Side-chain swaps in a minibinder against a histidine phosphatase family protein

The site on this target, a histidine phosphatase family protein from the Terrabacteria group, posed a problem of mixed chemistry. Phenylalanines, leucines and valines lay alongside polar side chains and backbone groups, spread over helix, strand and loop. A helical binder had to cover greasy surface without crowding it or leaving buried polar atoms unpaired.

Target sequence: MATELYLVRHGEAVANIEPVIGGMRGDRGLTSRGREQCRLLEHRLSRRPMHVDRLVSSTLPRALETAEYVARALGLPVLHDEGLHELRPGEADGLTVQQWRDLYRVGEEPPGTRESYRVFSPGGESWATFLARAGGALTQLVTRHRDETVVAVCHAGIVEASFALAFGLGASAHRVDCAPTNTSLTHWRHRLGPCGEPLWTLVTFNDASHLTNSVLPESPAQDAVPLHGDDRAGTGEERASSTARP

Starting binder, 92 residues: MEELRRRAAQGDFDAYEALFRIARENPDEYQAELQQWLFDSPAAILGYAIFKLMSLYLQALEEGDEETAEQLRRLLEAFIQAYREAMREEAQ

Backbone model:
């Protein structure tokens, strides 16, 4: 018996386009473009009904705001799951990316594998501790909801973590920058094999068809100096991705 | 085949696509060779991922699903980059 898991990346957030680290404190919600993306997703889900048993969301404000649009289309309450948070930034929450670099990224790291274990800032996560938390949260969703369809509103880092979980990538493996589109759906099917081993099937990646041929509001102009090219908030999603430069 | 593998080792997506098309069109001659090339490596897990994702990509192209193929290509380029980086580091 299978669990159908849809991972929805939140709509475009202020933290996606401004150089502010967007943990609980730094999250400023969605942009005008992000709200329109969410409206288009809501419309798609209303016109193409799918059977969904559970709607779950990260409790970061940008994800909760997105989940409200999804909830209206599905007619479901939003259940909260803090395990679906993006990489937690610790003390750097709410700082600019430049302030974060200046305070926590000074000096050389030893070469190679140590970056995966380096915390983002004090009280925050490393890539390794993030993968452990995200992997646990995703595993719990699919094991608690056998024969059900779950929609989980979350973050690009959670989508990346789902590939690490599904393919057995360790924390010291090179990161794969998945770069999912805001409001896209990534569909995994999970079941147990004959020996109880997890079997993950990628059904669809980065389905953003509701955005095709749509006119979206322009993102605000970037007058501030980008902290890492076009990199927004220094979450794991942003640090890992060369394409995080939208 | 040797030239295509050299180009693929440098991250060339078109070379990956060509290798997989040749193997699909000539499975008795080239399927095992392609699998061995990808899986007989220090980064075999990433090689397995590339193998599975390329199959989905080529299926999407065959079905004329250009949007799905484009998204799978983006994903594959990320995995190919990670594979290349892992191969360089393990060679050292």
């Amino acid at each position: 018996m299978a669990t159908e898991l849809y991972l929805v990346r939140h709509g475009e957030a202020v933290a996606n386009i401004e150089p502010v680290i967007g943990g609980m404190r730094g999250d400023r919600g969605l942009t005008s473009r992000g709200r329109e993306q969410c409206r288009l997703l809501e419309h798609r889900l209303s016109r193409r009904p799918m059977h969904v048993d559970r709607l779950v969301s990260s409790t970061l404000p940008r994800a909760l705001e997105t989940a409200e649009y999804v909830a209206r289309a599905l007619g479901l309450p939003v259940l909260h799951d803090e395990g679906l948070h993006e990489l937690r930034p610790g003390e750097a929450d709410g700082l600019t990316v430049q302030q974060w670099r200046d305070l926590y990224r000074v000096g050389e790291e030893p070469p190679g594998t140590r970056e995966s274990y380096r915390v983002f800032s004090p009280g925050g996560e490393s890539w390794a501790t993030f993968l452990a938390r995200a992997g646990g949260a995703l595993t719990q969703l699919v094991t608690r909801h056998r024969d059900e369809t779950v929609v989980a509103v979350c973050h690009a880092g959670i989508v990346e973590a789902s590939f690490a979980l599904a393919f057995g990538l360790g924390a010291s493996a090179h990161r794969v920058d998945c770069a999912p589109t805001n409001t896209s759906l990534t569909h995994w099917r999970h079941r147990l094999g004959p020996c109880g081993e997890p079997l993950w099937t990628l059904v669809t990646f980065n389905d953003a068809s509701h955005l095709t041929n749509s006119v979206l509001p322009e993102s605000p102009a970037q007058d501030a100096v980008p902290l890492h090219g076009d990199d927004r908030a220094g979450t794991g999603e942003e640090r890992a991705s060369s394409t995080a430069r939208p | 085949m040797e030239e295509l593998r050299r180009r693929a080792a440098q991250g060339d997506f078109d070379a990956y696509e060509a290798l997989f098309r040749i193997a699909r069109e000539n499975p008795d001659e080239y399927q095992a060779e392609l699998q061995q090339w990808l899986f007989d490596s220090p980064a075999a897990i990433l090689g397995y991922a590339i193998f599975k994702l390329m199959s989905l990509y080529l299926q999407a192209l065959e079905e004329g699903d250009e949007e799905t193929a484009e998204q799978l290509r983006r994903l594959l380029e990320a995995f190919i980059q990670a594979y290349r980086e892992a191969m360089r580091e393990e060679a050292q």

All structures and effects on binding described here were predicted by computer, and none was measured in an experiment. Each candidate was made from the working design, the best binder up to that point, and compared with it.

1. Glycine in place of Ile45 was expected to enhance affinity. On the binder's fourth helix, isoleucine had rested against target Leu169, which glycine only grazed. Less contact did not readily explain a gain, although removing a branched side chain may have eased crowding beside the target loop. This candidate became the working design.

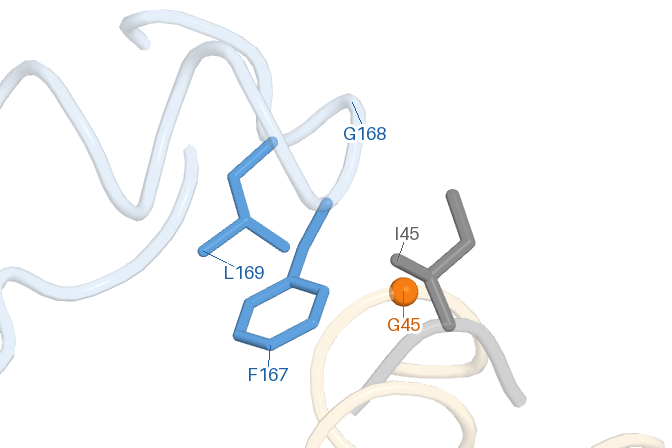
Glycine (new, orange) in place of Ile45 (old, gray), with target Phe167, Gly168 and Leu169 in blue. These views use one predicted model apiece and draw its polar contacts as dashes; only those that persist from model to model count as bonds in the text.

2. Tyrosine in place of Phe79 was expected to reduce affinity. From the fifth helix, phenylalanine had nestled among target Phe163, Phe167 and Val176. Tyrosine lost Phe163, and binder Glu89 also stopped packing against target His174. The added hydroxyl probably suited this nonpolar cluster poorly, and Phe79 stayed.

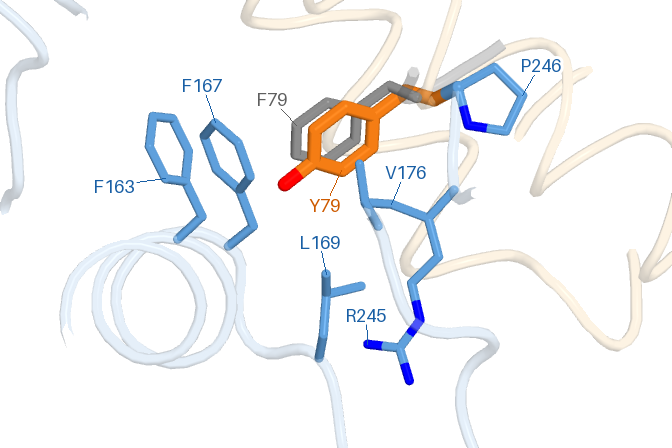
Tyrosine in place of Phe79, with target Phe163, Phe167, Leu169 and Val176.

3. Two swaps together, isoleucine in place of Leu56 and glutamine in place of Glu85, were expected to enhance affinity. Position 56 loosened its contact with target Leu202, while position 85 went from brushing target His174 to lying against it. A neutral amide is generally easier to bury than a carboxylate, which may have helped, but neither swap was tested alone. Both were carried forward.

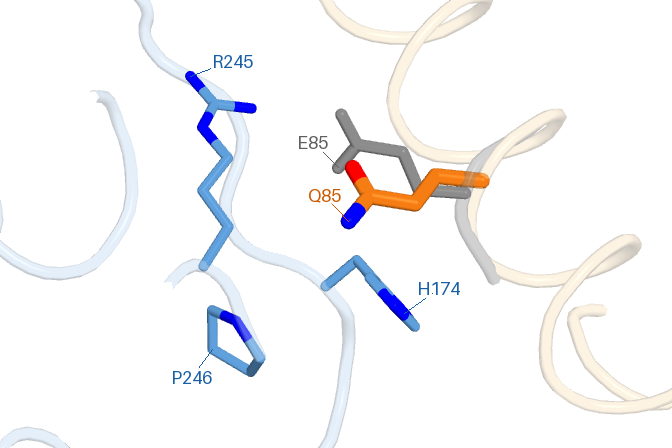
Glutamine in place of Glu85, with target His174, Arg245 and Pro246.

4. With tryptophan in place of Leu46, a large reduction in affinity was expected. Leucine had sat against target Leu169, whereas this candidate could not be placed reliably on the target. The double ring was probably too bulky for the space, and Leu46 was retained.

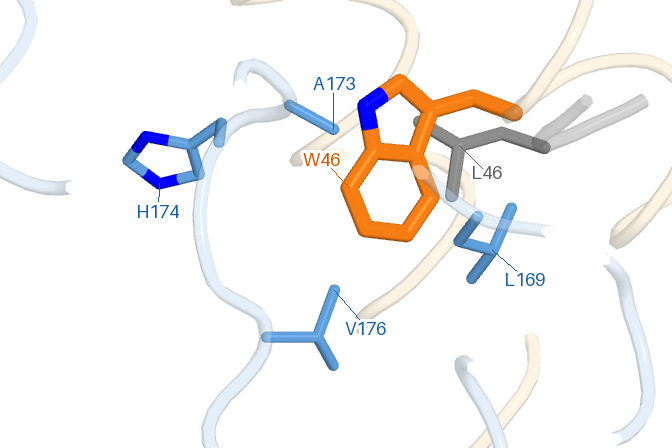
Tryptophan in place of Leu46, with target Leu169, Ala173, His174 and Val176.

5. Isoleucine in place of Ala78, combined with tyrosine in place of Ala82, was expected to reduce affinity sharply. Both alanines had skimmed a target loop, Ala78 at Val176 and Asp177, and Ala82 at His174, Arg175 and Val176. No dependable binding arrangement emerged for the pair, which was dropped. A light contact need not mean spare room, and either larger side chain may have pushed the helix away.

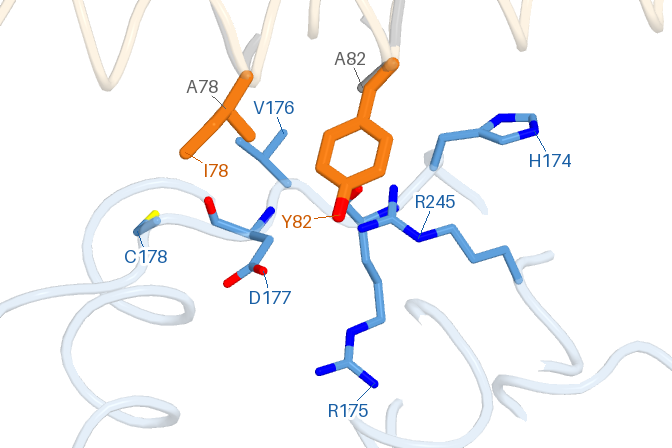
Isoleucine in place of Ala78 and tyrosine in place of Ala82, overlaid on the earlier pose beside target His174 through Cys178.

6. Glutamine in place of Leu75 was expected to reduce affinity greatly. Leucine had fitted against target Phe163, Cys178 and Phe205. The binder now adopted a different pose, with glutamine only glancing off target Gly124 and Thr129. Because the two side chains are similar in size, polarity was the likelier cause, and leucine remained.

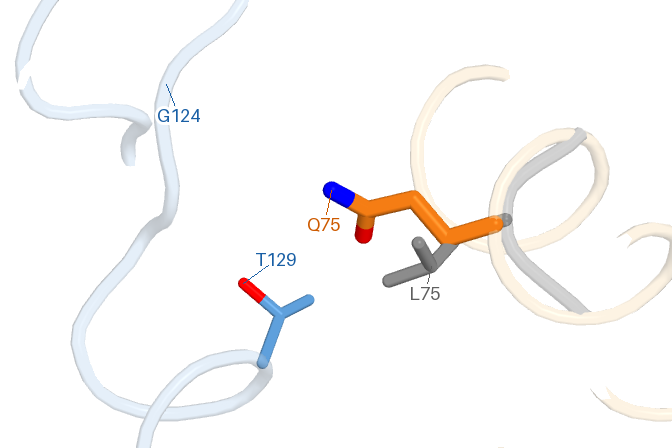
Glutamine in place of Leu75, with the earlier binder overlaid on this candidate's pose near target Gly124 and Thr129.

7. Arginine in place of Thr68 was expected to enhance affinity. Threonine had made no consistent contact, but arginine formed a hydrogen bond to the backbone of target Val203. Its length apparently brought a donor within reach of that strand. The swap joined the working design.

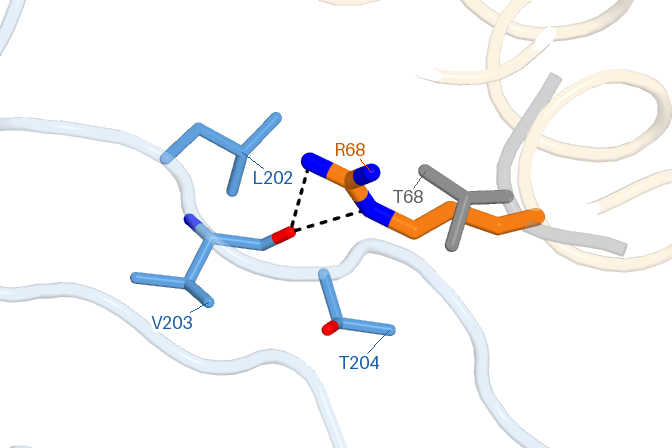
Arginine in place of Thr68, with target Leu202, Val203 and Thr204.

8. For methionine in place of Lys52, the expectation was much reduced affinity. Both side chains lay against target Phe167, so the contacts did not account for the difference. Lysine's positive charge may have mattered, since cations can attract aromatic rings. Lys52 was kept.

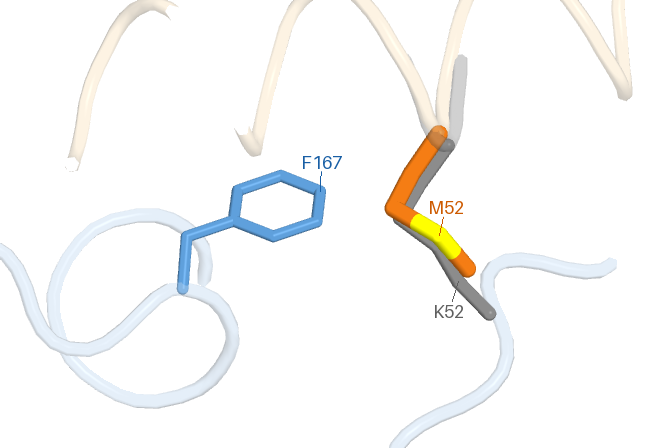
Methionine in place of Lys52, with target Phe167.

9. The candidate with leucine in place of Gly45 and methionine in place of Leu72 was expected to have greatly reduced affinity. Glycine had grazed target Leu169, and leucine added only faint contacts with Phe167 and Gly168. Methionine pressed more closely on target Leu202 than Leu72 had. Renewed crowding at position 45 would agree with the first candidate, but the two effects could not be separated. Neither swap was adopted.

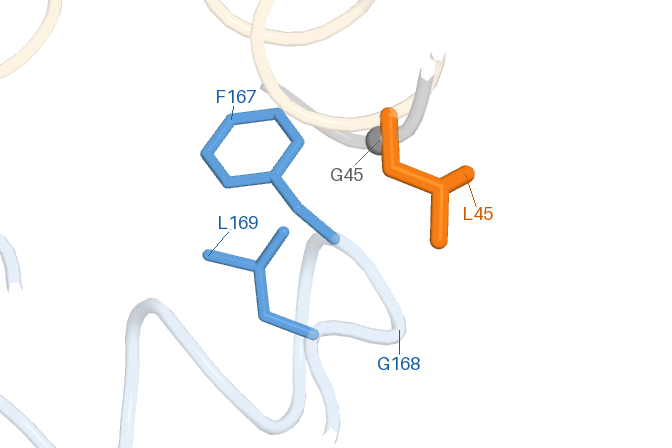
Leucine in place of Gly45, with target Phe167, Gly168 and Leu169.

10. Tyrosine in place of Leu72 was expected to reduce affinity. Where leucine had just reached target Leu202, tyrosine packed against it and hydrogen-bonded to the backbone of Val203. The extra contacts left the loss unexplained, though accommodating the ring may have cost more than they returned. Leu72 stayed.

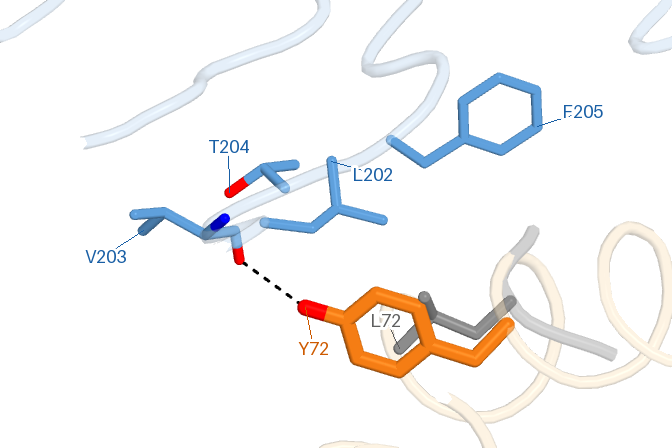
Tyrosine in place of Leu72, with target Leu202 through Phe205.

11. With phenylalanine in place of Ala49, affinity was expected to fall steeply. Alanine's methyl group had sat directly against target Phe167, and the new candidate's position on the target was uncertain. Aromatic rings can pair well, but there was probably no room for a second one here. The swap was set aside.

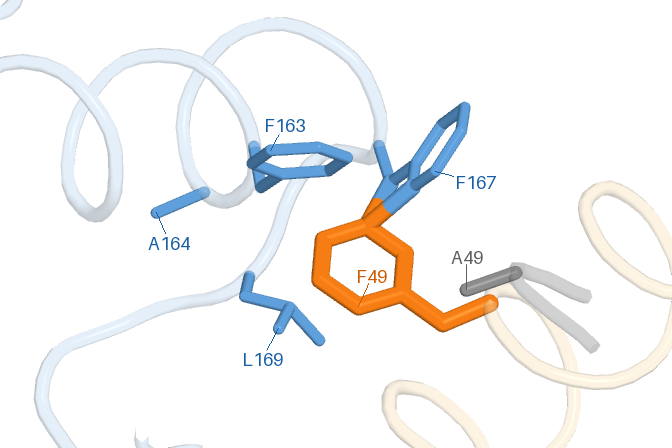
Phenylalanine in place of Ala49, with target Phe163, Ala164, Phe167 and Leu169.

12. Aspartate in place of Ala82 was expected to reduce affinity severely. Alanine had lightly touched target His174, Arg175 and Val176, while aspartate yielded no trustworthy model of the complex. Even with an arginine nearby, added bulk and a charge stripped of water may have been too costly so close to the loop. Ala82 remained.

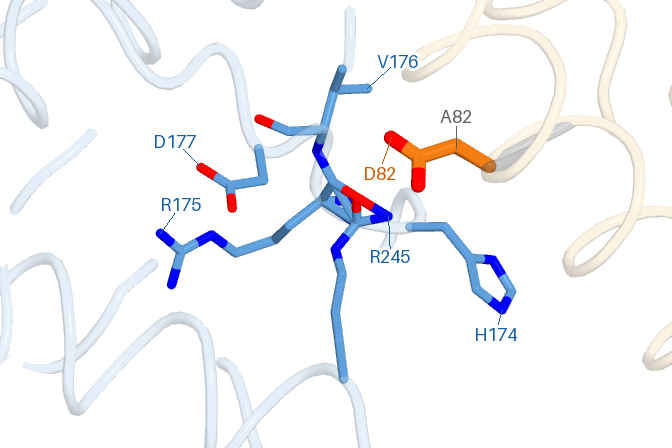
Aspartate in place of Ala82, overlaid on the earlier pose beside target His174 through Asp177.

13. Arginine in place of Ala49 brought a large expected reduction in affinity. Alanine's snug contact with target Phe167 gave way to a complex with no well-defined arrangement. Since an aromatic and a charged replacement had fared alike, size was the likely common problem. The working design kept alanine.

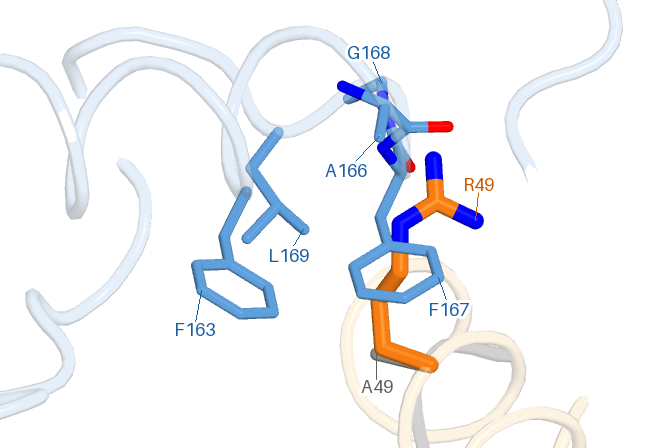
Arginine in place of Ala49, overlaid on the earlier pose near target Phe163, Phe167 and Leu169.

14. Alanine in place of Tyr48 was expected to leave affinity about the same. Tyrosine had leaned on target Phe167, and alanine made no lasting contact. That interaction apparently contributed little, perhaps because other binder residues also covered the ring. With no clear gain, Tyr48 was retained.

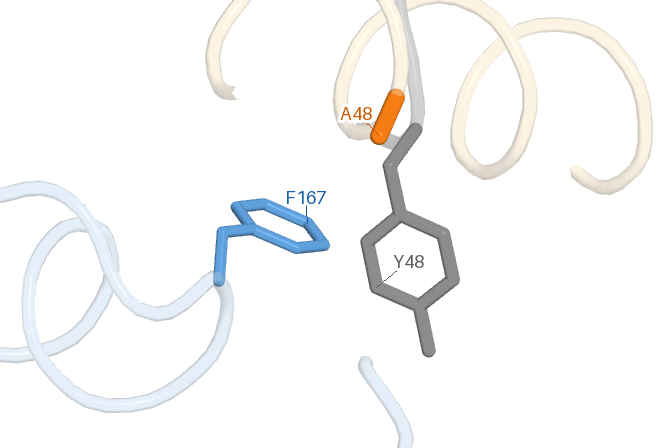
Alanine in place of Tyr48, with target Phe167.

15. Glutamate in place of Ala78 was expected to reduce affinity substantially. Alanine had brushed target Val176 and Asp177, but the binder now sat differently and glutamate found no steady partner. Its greater length, repulsion from Asp177, or both may have displaced the helix. The swap was not kept.

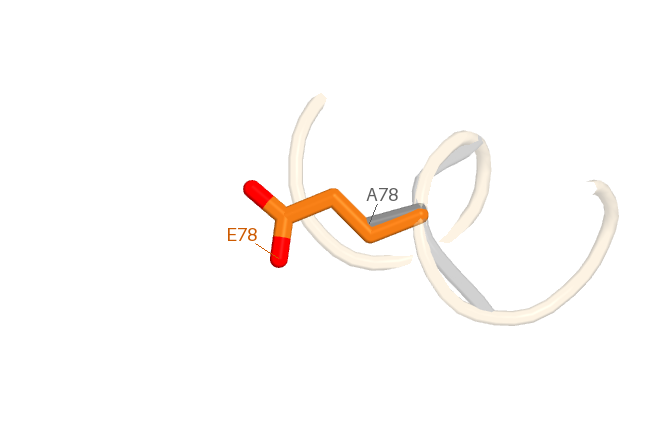
Glutamate in place of Ala78, with the earlier binder overlaid on this candidate's pose.

16. With lysine in place of Arg68, essentially unchanged affinity was expected. Each side chain hydrogen-bonded to the backbone of target Val203, suggesting that a long, positively charged donor mattered more than the exact shape of its tip. Arginine stayed in the working design.

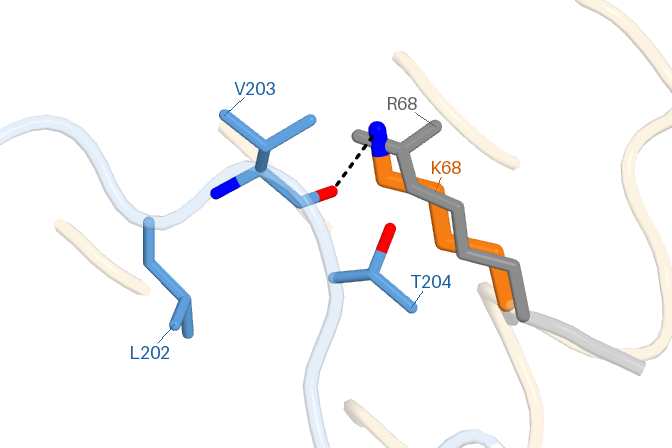
Lysine in place of Arg68, with target Leu202, Val203 and Thr204.

17. Tyrosine in place of Gln71 and tyrosine in place of Ala86 were together expected to reduce affinity sharply. Glutamine had lain against target Phe205 and Asn206, hydrogen-bonding to the latter, and alanine had met target His174. The candidate had no reliable predicted placement. Loss of the amide or crowding by either ring could have been responsible, and both swaps were left out.

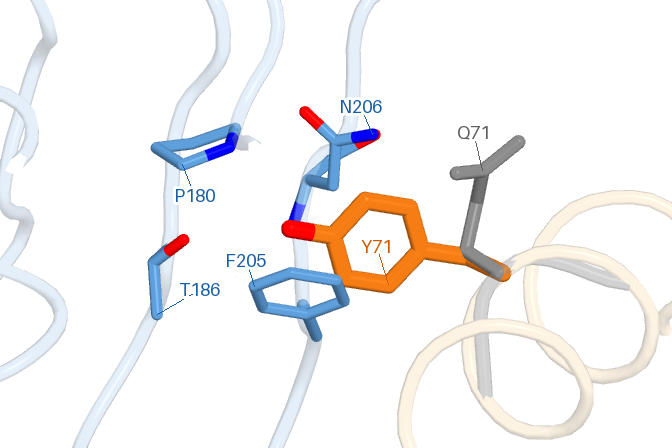
Tyrosine in place of Gln71, overlaid on the earlier pose near target Pro180, Thr186, Phe205 and Asn206.

The best design overall was candidate 7, which carried glycine in place of Ile45, isoleucine in place of Leu56, arginine in place of Thr68 and glutamine in place of Glu85. It was expected to have far higher affinity than the starting binder, and its interface was modelled with confidence.

Final sequence: MEELRRRAAQGDFDAYEALFRIARENPDEYQAELQQWLFDSPAAGLGYAIFKLMSIYLQALEEGDEERAEQLRRLLEAFIQAYRQAMREEAQ

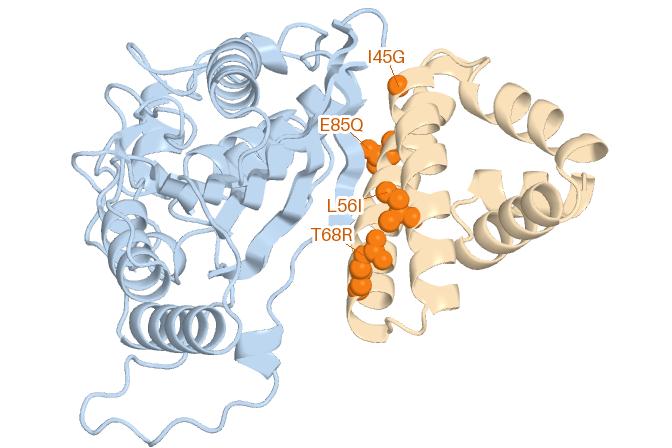
The whole final complex, with the target pale blue, the binder pale orange and the side chains that differ from the start as orange spheres.

For this target, the predictions favored a closely fitted nonpolar core: binder Leu75 against target Phe163, Cys178 and Phe205, binder Phe79 against Phe163, Phe167 and Val176, and binder Leu46 against Leu169. Beside target Phe167, lysine was preferred to methionine at position 52, while the ring of binder Tyr48 appeared dispensable. Small residues were favored where the helices passed close to the target, with glycine at 45 and alanine at 49, 78 and 82.

Around that core, the predictions favored arginine or lysine at 68 to reach the backbone of target Val203. The best design also set Gln71 against target Asn206, and Gln85, Ala86 and Glu89 against target His174, though their separate contributions were not established. The changes to avoid were polar groups at 75 and 79, bulky replacements at 46, 49 and 72, and acidic side chains at 78 and 82.